# Designing a minibinder for the sheet surface of ApaG

A β-sheet surface poses a mixed chemical problem: a partner must satisfy exposed backbone groups, cover nonpolar side chains and accommodate charges of both signs. Here the surface belongs to the Co2+/Mg2+ efflux protein ApaG from Bacteroidota, and the binder has 65 residues. All structures and binding changes below come from computation, not experiment.

Target sequence: MVNGRLGGSNADLCTMNTVVTQGVRVTAQSLYEAAHSDPKAGRYLFSYWITIANHGLGSVQLKRRRWNIWDSLAAMHEVEGPGVVGETPTLAPGEDYSYQSACMLCSGLGRMRGSYTMCRPDGSEFEVRIPEMVLEVPFLAN

Starting binder: MKGYVDVGIRPVGDTYEVSLYIEYEEDDEVVKLYIKKRLDEKSARELFFKLAKIGPEYLPKLKIV

Computed backbone of the complex, before any changes:
């Protein structure tokens, strides 16, 4: 258990997706939180877990994140800001960083796509992609 | 400029850290609030989900004051 995951489940309840950008691996997974949602009020909460692993040769610092969020009953919107969960972690080669966050939709179907702005020791910046997450209420027809 | 809310949870040593970042614009100034609290796992998860239900729509009510 090297990732420091917060009680989050493995792939039993959701799909994990992974993307590598310039030696930085990002793994994302999401889960519908039925107990913390209120569909009658149009409030659908999804948790998501992110692991960022530096497989490159130099240290990188996460400076900013950007999310593009599609909600089937709302206009697409963007969330952008400094760091993640109040942190701008620096990852040495071989280090990783994990966190959980949440997204509230007004429908039971949406998508999250995003990126991190990373900074190298020489001050140069580059974008690291986050795998797309499909945010979907598990459906039981009939 | 509207506001936004970012909530997170992560392990820190033997505890769990819940974080809340709020940013909004009021009267040509940007107000930034960082709140972090370390709790046992159960309390941290309860706080995390309470904060995760806060939407940007609640920020204007605070700004009207």
């Amino acid at each position: 258990m090297v990732n420091g995951r917060l009680g989050g489940s493995n792939a039993d309840l959701c799909t994990m997706n992974t993307v590598v950008t310039q030696g930085v691996r990002v793994t994302a997974q999401s889960l519908y939180e039925a107990a913390h949602s209120d569909p009658k009020a149009g409030r659908y909460l999804f948790s998501y877990w992110i692991t960022i692993a530096n497989h490159g040769l130099g240290s990188v610092q996460l400076k900013r994140r950007r999310w593009n969020i599609w909600d089937s009953l709302a206009a697409m919107h963007e969330v952008e800001g400094p760091g993640v969960v109040g942190e701008t972690p620096t990852l040495a080669p071989g280090e990783d960083y994990s966190y959980q966050s949440a997204c509230m939709l007004c429908s039971g179907l949406g998508r999250m796509r995003g990126s991190y702005t990373m900074c190298r020791p020489d001050g140069s910046e580059f974008e690291v992609r986050i795998p797309e997450m499909v945010l979907e209420v598990p459906f039981l027809a009939n | 400029m509207k506001g936004y809310v970012d909530v997170g949870i992560r392990p820190v040593g033997d505890t769990y850290e819940v974080s809340l970042y709020i940013e909004y614009e009021e009267d040509d100034e940007v107000v930034k609030l960082y709140i972090k609290k370390r709790l046992d796992e159960k309390s941290a998860r309860e706080l995390f989900f309470k904060l995760a239900k806060i939407g940007p729509e609640y920020l204007p009510k605070l700004k009207i004051v």

Each candidate is built from, and compared with, the best binder so far, called the working design. Edits always refer to binder residues.

## Strand 1 and the helix

The first candidate is P11→G + R45→K. P11 makes no stable contact, and R45 only grazes target Q100. The predicted outcome is no real change in binding. Neither new residue engages the target, suggesting that these positions contribute little here. The edits are not kept.

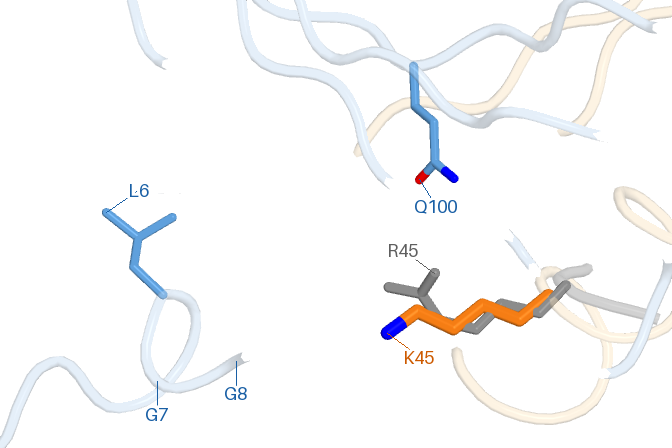
R45→K near target Q100, with the old side chain gray, the new one orange and target residues blue. Each close-up shows one of several predicted models, with close polar atoms joined by dashes; some don't hold up in repeat predictions, and the text doesn't count them.

In R10→E + A52→K, the arginine lies against target Y97 and Y99, hydrogen-bonds to Y97 and pairs with E87, while the alanine touches target L45. This binder should bind far less avidly than the working design. No reliable pose emerges. Charge repulsion from target E87 and crowding at target L45 are both plausible.

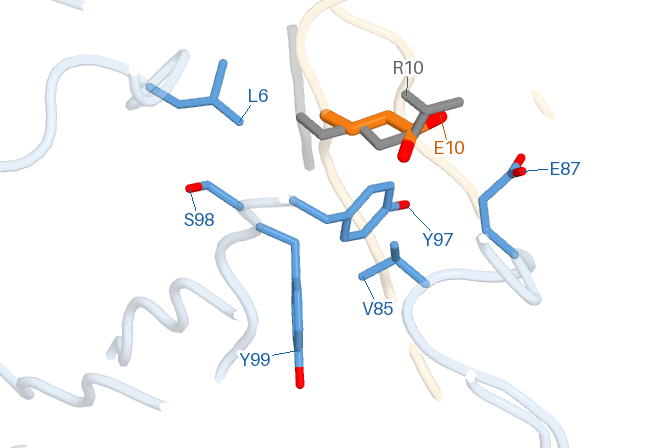
R10→E, overlaid on the earlier pose, near target E87, Y97 and Y99.

D6→E + V30→I alters a salt bridge to target R65 and a residue with no lasting contact. Predicted binding improves, and both edits are carried forward. E6 keeps the bridge and also reaches target V85, touching it and hydrogen-bonding to its backbone. Its extra methylene probably supplies that reach, although I30, still without contacts, could contribute indirectly.

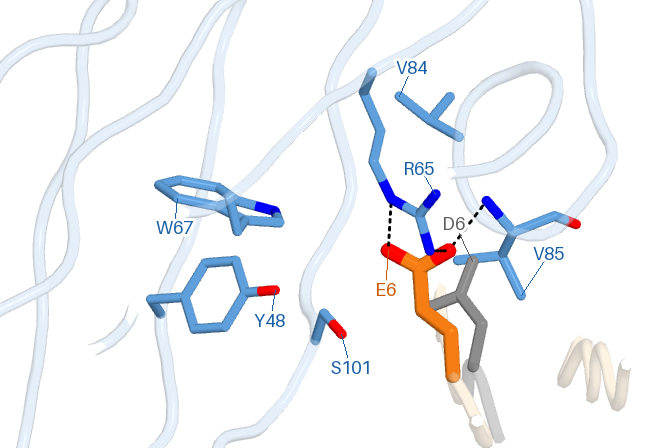
D6→E beside target R65 and V85.

## Aromatic residues and the binder's sheet

Y4→F + Y34→M + F48→W replaces three aromatics. Y4 rests on target V79 and E80, Y34 makes packing contacts and hydrogen bonds along target V85–E87, and F48 covers target Q100 and S101. Computed affinity declines sharply. F4 meets target R65 and V79, and W48 extends to target S47 and A102, but M34 retains only target G86 and binder R10 leaves target Y99. The lost hydrogen bonds may matter, though no edit is isolated.

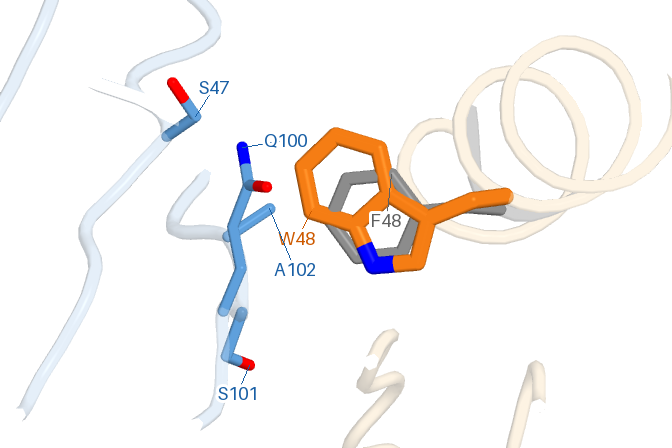
F48→W among target S47, Q100, S101 and A102.

Next is Y21→W + E23→Y + F49→Q. Y21 contacts target P82 and V85, E23 brushes P82, and F49 sits against target E33, H36 and L45. Modelled binding is much worse than that of the working design. The complex cannot be placed with confidence. A polar amide may cover the F49 patch poorly, or the two enlarged residues may not fit.

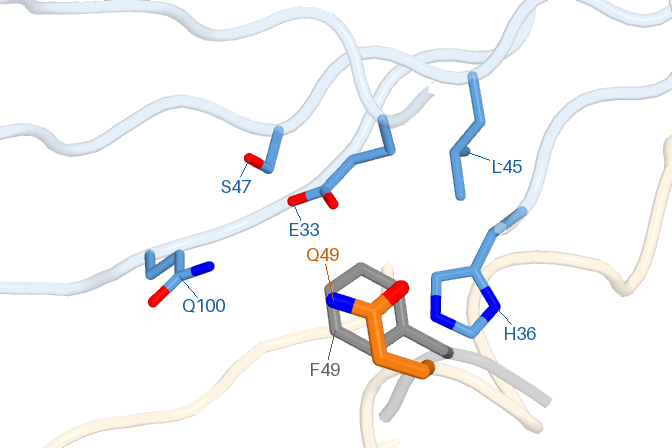
F49→Q near target E33, H36 and L45.

L20→R + K36→F changes a marginal contact with target V85 and a salt bridge to target E87. The expected outcome is a loss of binding. Neither replacement holds a contact, and binder R10 loses target Y97. Phenylalanine cannot pair with a carboxylate, and arginine at position 20 may disturb the fold.

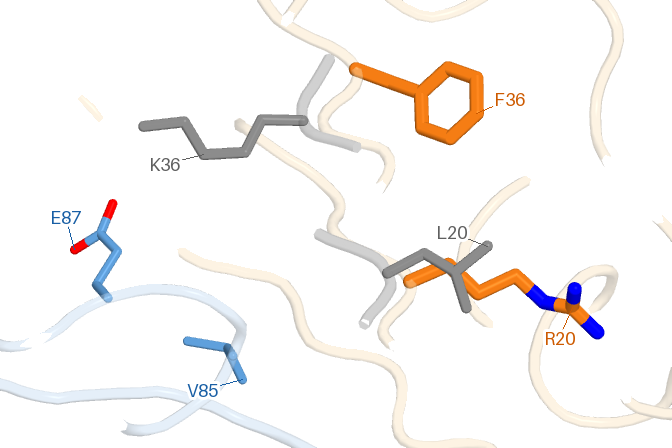
L20→R + K36→F near target V85 and E87.

## The C-terminal loop

I64→L changes a residue with no persistent target contact. The binder is predicted to bind more avidly, and becomes the working design. L64 lies along target A102, C103 and M104 and forms a backbone-to-backbone hydrogen bond with M104. Binder P56 also gains target M104, and binder K63 gains target I69. Removing the β-branch probably lets the tail settle against the target strand.

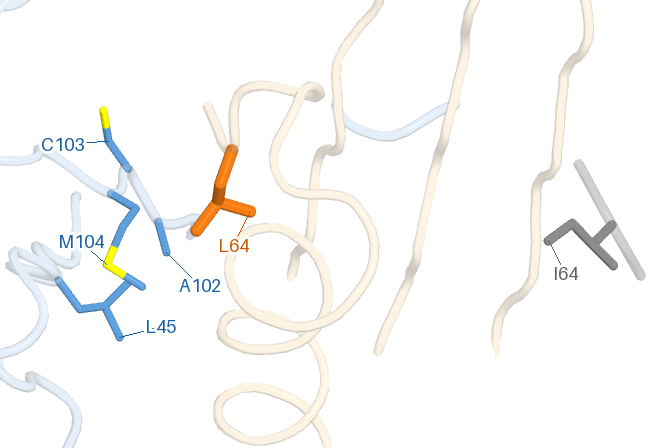
I64→L, with the old binder overlaid on the new pose, beside target A102, C103 and M104.

K63→E reverses the charge of a lysine that touches target I69 and H77 and hydrogen-bonds to the backbone of target M104. Computed binding worsens. E63 has no stable partner, and binder V65 loses a hydrogen bond to target S101. Lysine's long chain and donor tip apparently help secure the tail.

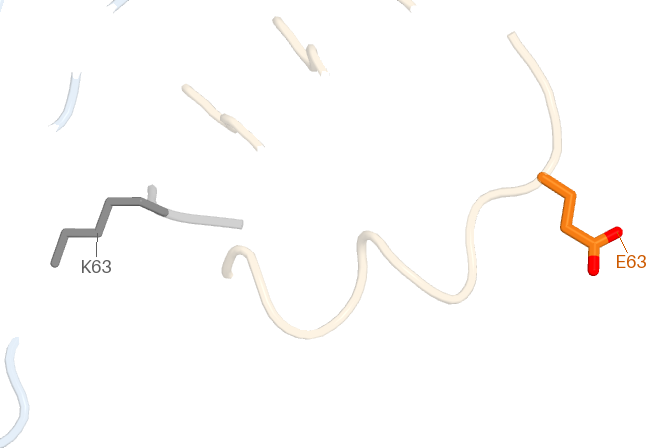
K63→E, with the old binder overlaid on the new pose and no target residue near enough to draw.

## Along strand 1

R10→M removes an arginine that currently lies on target Y97 and Y99 and hydrogen-bonds to Y97. Predicted affinity falls steeply. M10 keeps only a packing contact with Y97, and the pose shifts. Methionine offers length but lacks the flat, hydrogen-bonding guanidinium that seems to suit these tyrosines.

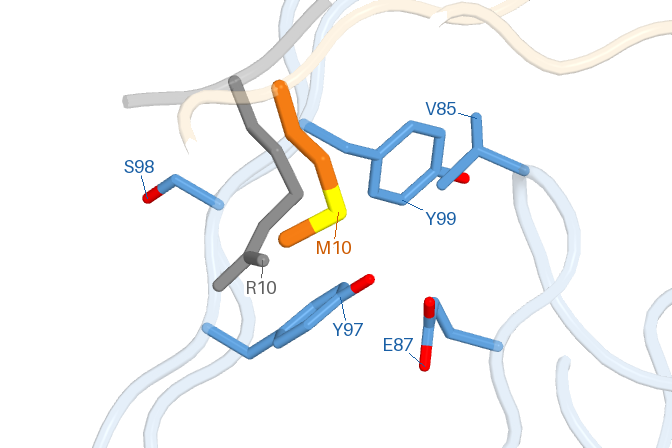
R10→M beside target Y97 and Y99.

V7→A + I9→T + R10→K alters that arginine along with two residues whose backbones bond to target S101 and Q100, respectively. Expected binding is far poorer than the working design's. Both backbone bonds survive, and K10 pairs with target E87, but it leaves the tyrosines and the pose moves. Positive charge alone may be insufficient at position 10, though the other edits could share the cost.

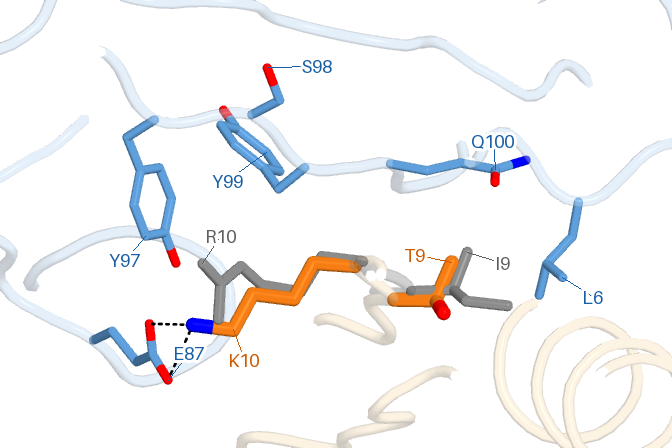
I9→T + R10→K near target E87, Y97, Y99 and Q100.

Y4→I replaces a ring resting on target V79. The modelled outcome is a loss of binding. I4 merely skims target R65 and E80, and binder K63 loses target I69 and H77. A shorter, branched side chain probably covers this surface less well.

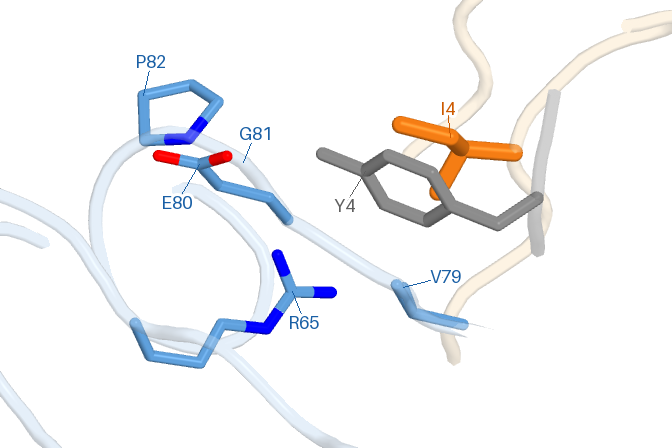
Y4→I near target R65, V79 and E80.

Y4→I + L59→Q combines that edit with one at a leucine lacking stable target contacts. This binder should bind far less avidly than the working design. I4 now touches target V79 and Q59 has no partner, while binder K63 and L64 lose their hydrogen bonds to target M104. The loss exceeds that of Y4→I alone, suggesting that L59 supports the tail from within the binder.

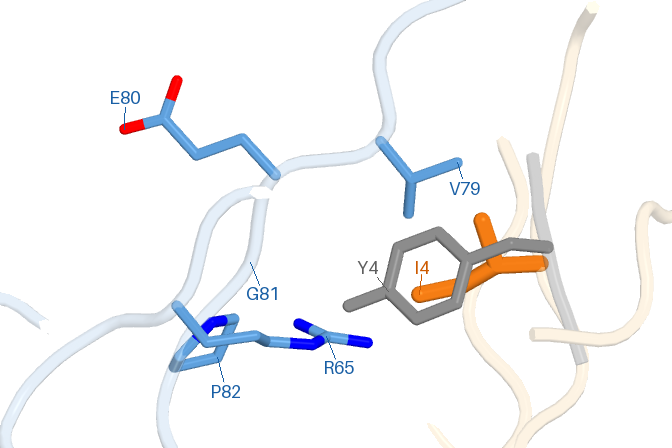
Y4→I, in the candidate also carrying L59→Q, near target V79.

## Strand 2 and the helix

In K2→S + Y21→Q + P56→A, K2 has no regular partner, Y21 covers target V85 and G86, and P56 touches target R43 and M104. Predicted binding improves, and all three edits enter the working design. S2 remains free, Q21 only brushes target P82 and G86, and A56 keeps M104. Binder R10 regains target E87, and binder S19 bonds to the backbone of target V85. A smaller residue at 21 or a more regular helix might help, but their effects cannot be separated.

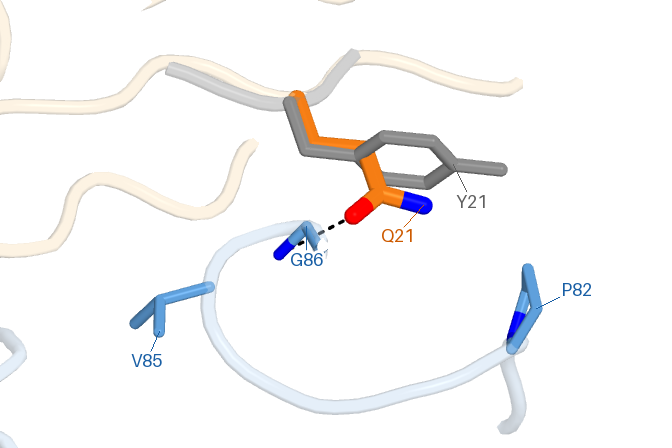
Y21→Q near target P82, V85 and G86.

F49→L changes the ring lying against target E33, H36 and L45. Computed affinity drops markedly. L49 keeps the first two contacts but misses L45. Together with the earlier glutamine variant, this suggests that the patch needs the breadth of an aromatic ring.

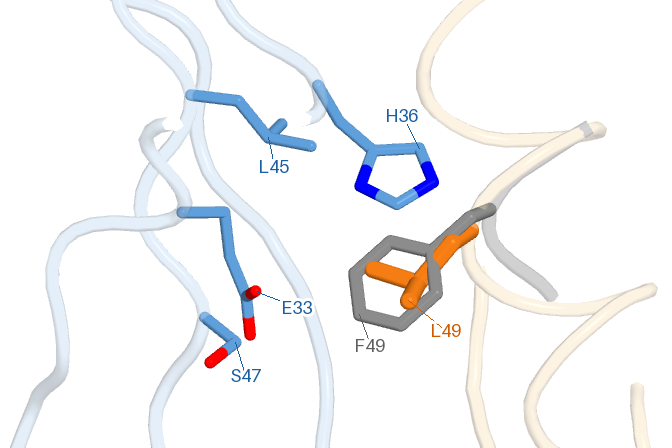
F49→L near target E33, H36 and L45.

## Strand 1 and the tail

E6→R replaces the glutamate that pairs with target R65 and bonds to the backbone of target V85. Modelled binding is much worse than that of the working design. R6 finds backbone hydrogen bonds at target P82 and G83, but sits close to R65. Exchanging a salt bridge for like-charge repulsion probably outweighs those bonds.

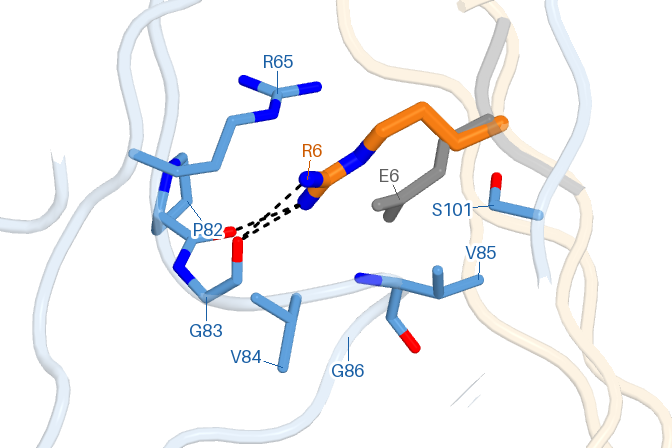
E6→R beside target R65, P82, G83 and V85.

V7→S changes a residue that contacts target S101 through a backbone hydrogen bond. The predicted outcome is a loss of binding. That bond persists, but binder E57 loses its salt bridge to target R43, and binder L64 its backbone bond to target M104. Local contacts do not explain this; valine may stabilize the strand better than serine.

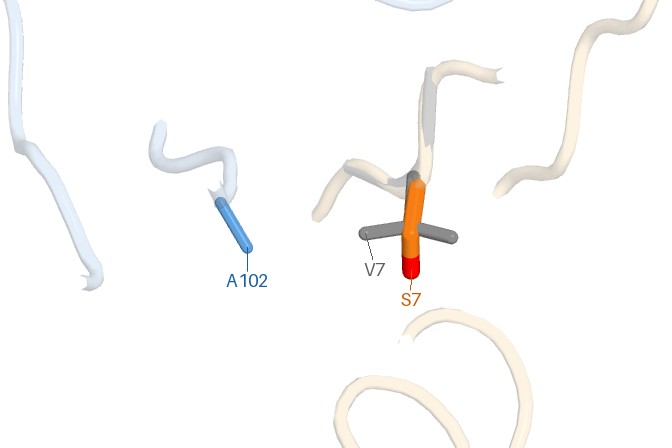
V7→S near target A102.

V7→T + R45→M + K63→E alters the same valine, an arginine now hydrogen-bonded to target Q100, and the lysine spanning target I69, H77, V79 and the M104 backbone. The binder is expected to bind far less avidly. T7 keeps its backbone bond, M45 and E63 make only glancing contacts, and binder V65 loses target W67 and C103. K63→E was unfavorable alone and probably accounts for part of the loss.

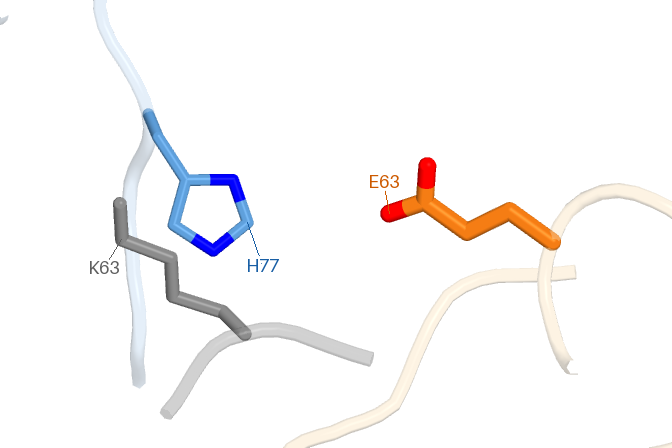
K63→E, with the old binder overlaid on the new pose, near target H77.

## The assembled interface

The best design carries K2→S + D6→E + Y21→Q + V30→I + P56→A + I64→L. It is predicted to bind far better than the starting binder, with a confidently modelled interface.

Final binder: MSGYVEVGIRPVGDTYEVSLQIEYEEDDEIVKLYIKKRLDEKSARELFFKLAKIGAEYLPKLKLV

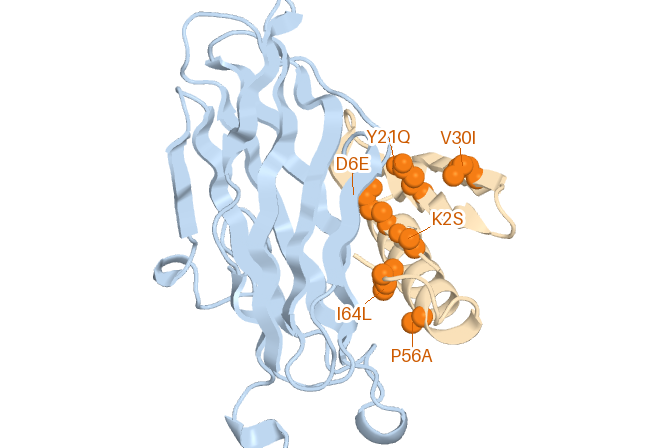
The final complex, with the target pale blue, the binder pale orange and side chains differing from the start as orange spheres.

The predictions favor a binder whose strand 1 makes backbone bonds to target Q100 and S101 through I9 and V7. They favor glutamate at binder position 6 for target R65 and V85, and arginine at 10 for target E87, Y97 and Y99. Aromatic rings suit position 4, over target V79, and position 49, against target H36 and L45. In the tail, lysine at 63 and leucine at 64 hold the region around target M104, probably supported by L59. Binder Y34 and K36, facing target G86 and E87, seem worth retaining, although they were changed only in combinations.

The same predictions argue against reversing the charge at binder positions 6 or 63, replacing R10, exchanging the rings at 4 and 49 for aliphatic side chains, and making positions 7 or 59 polar.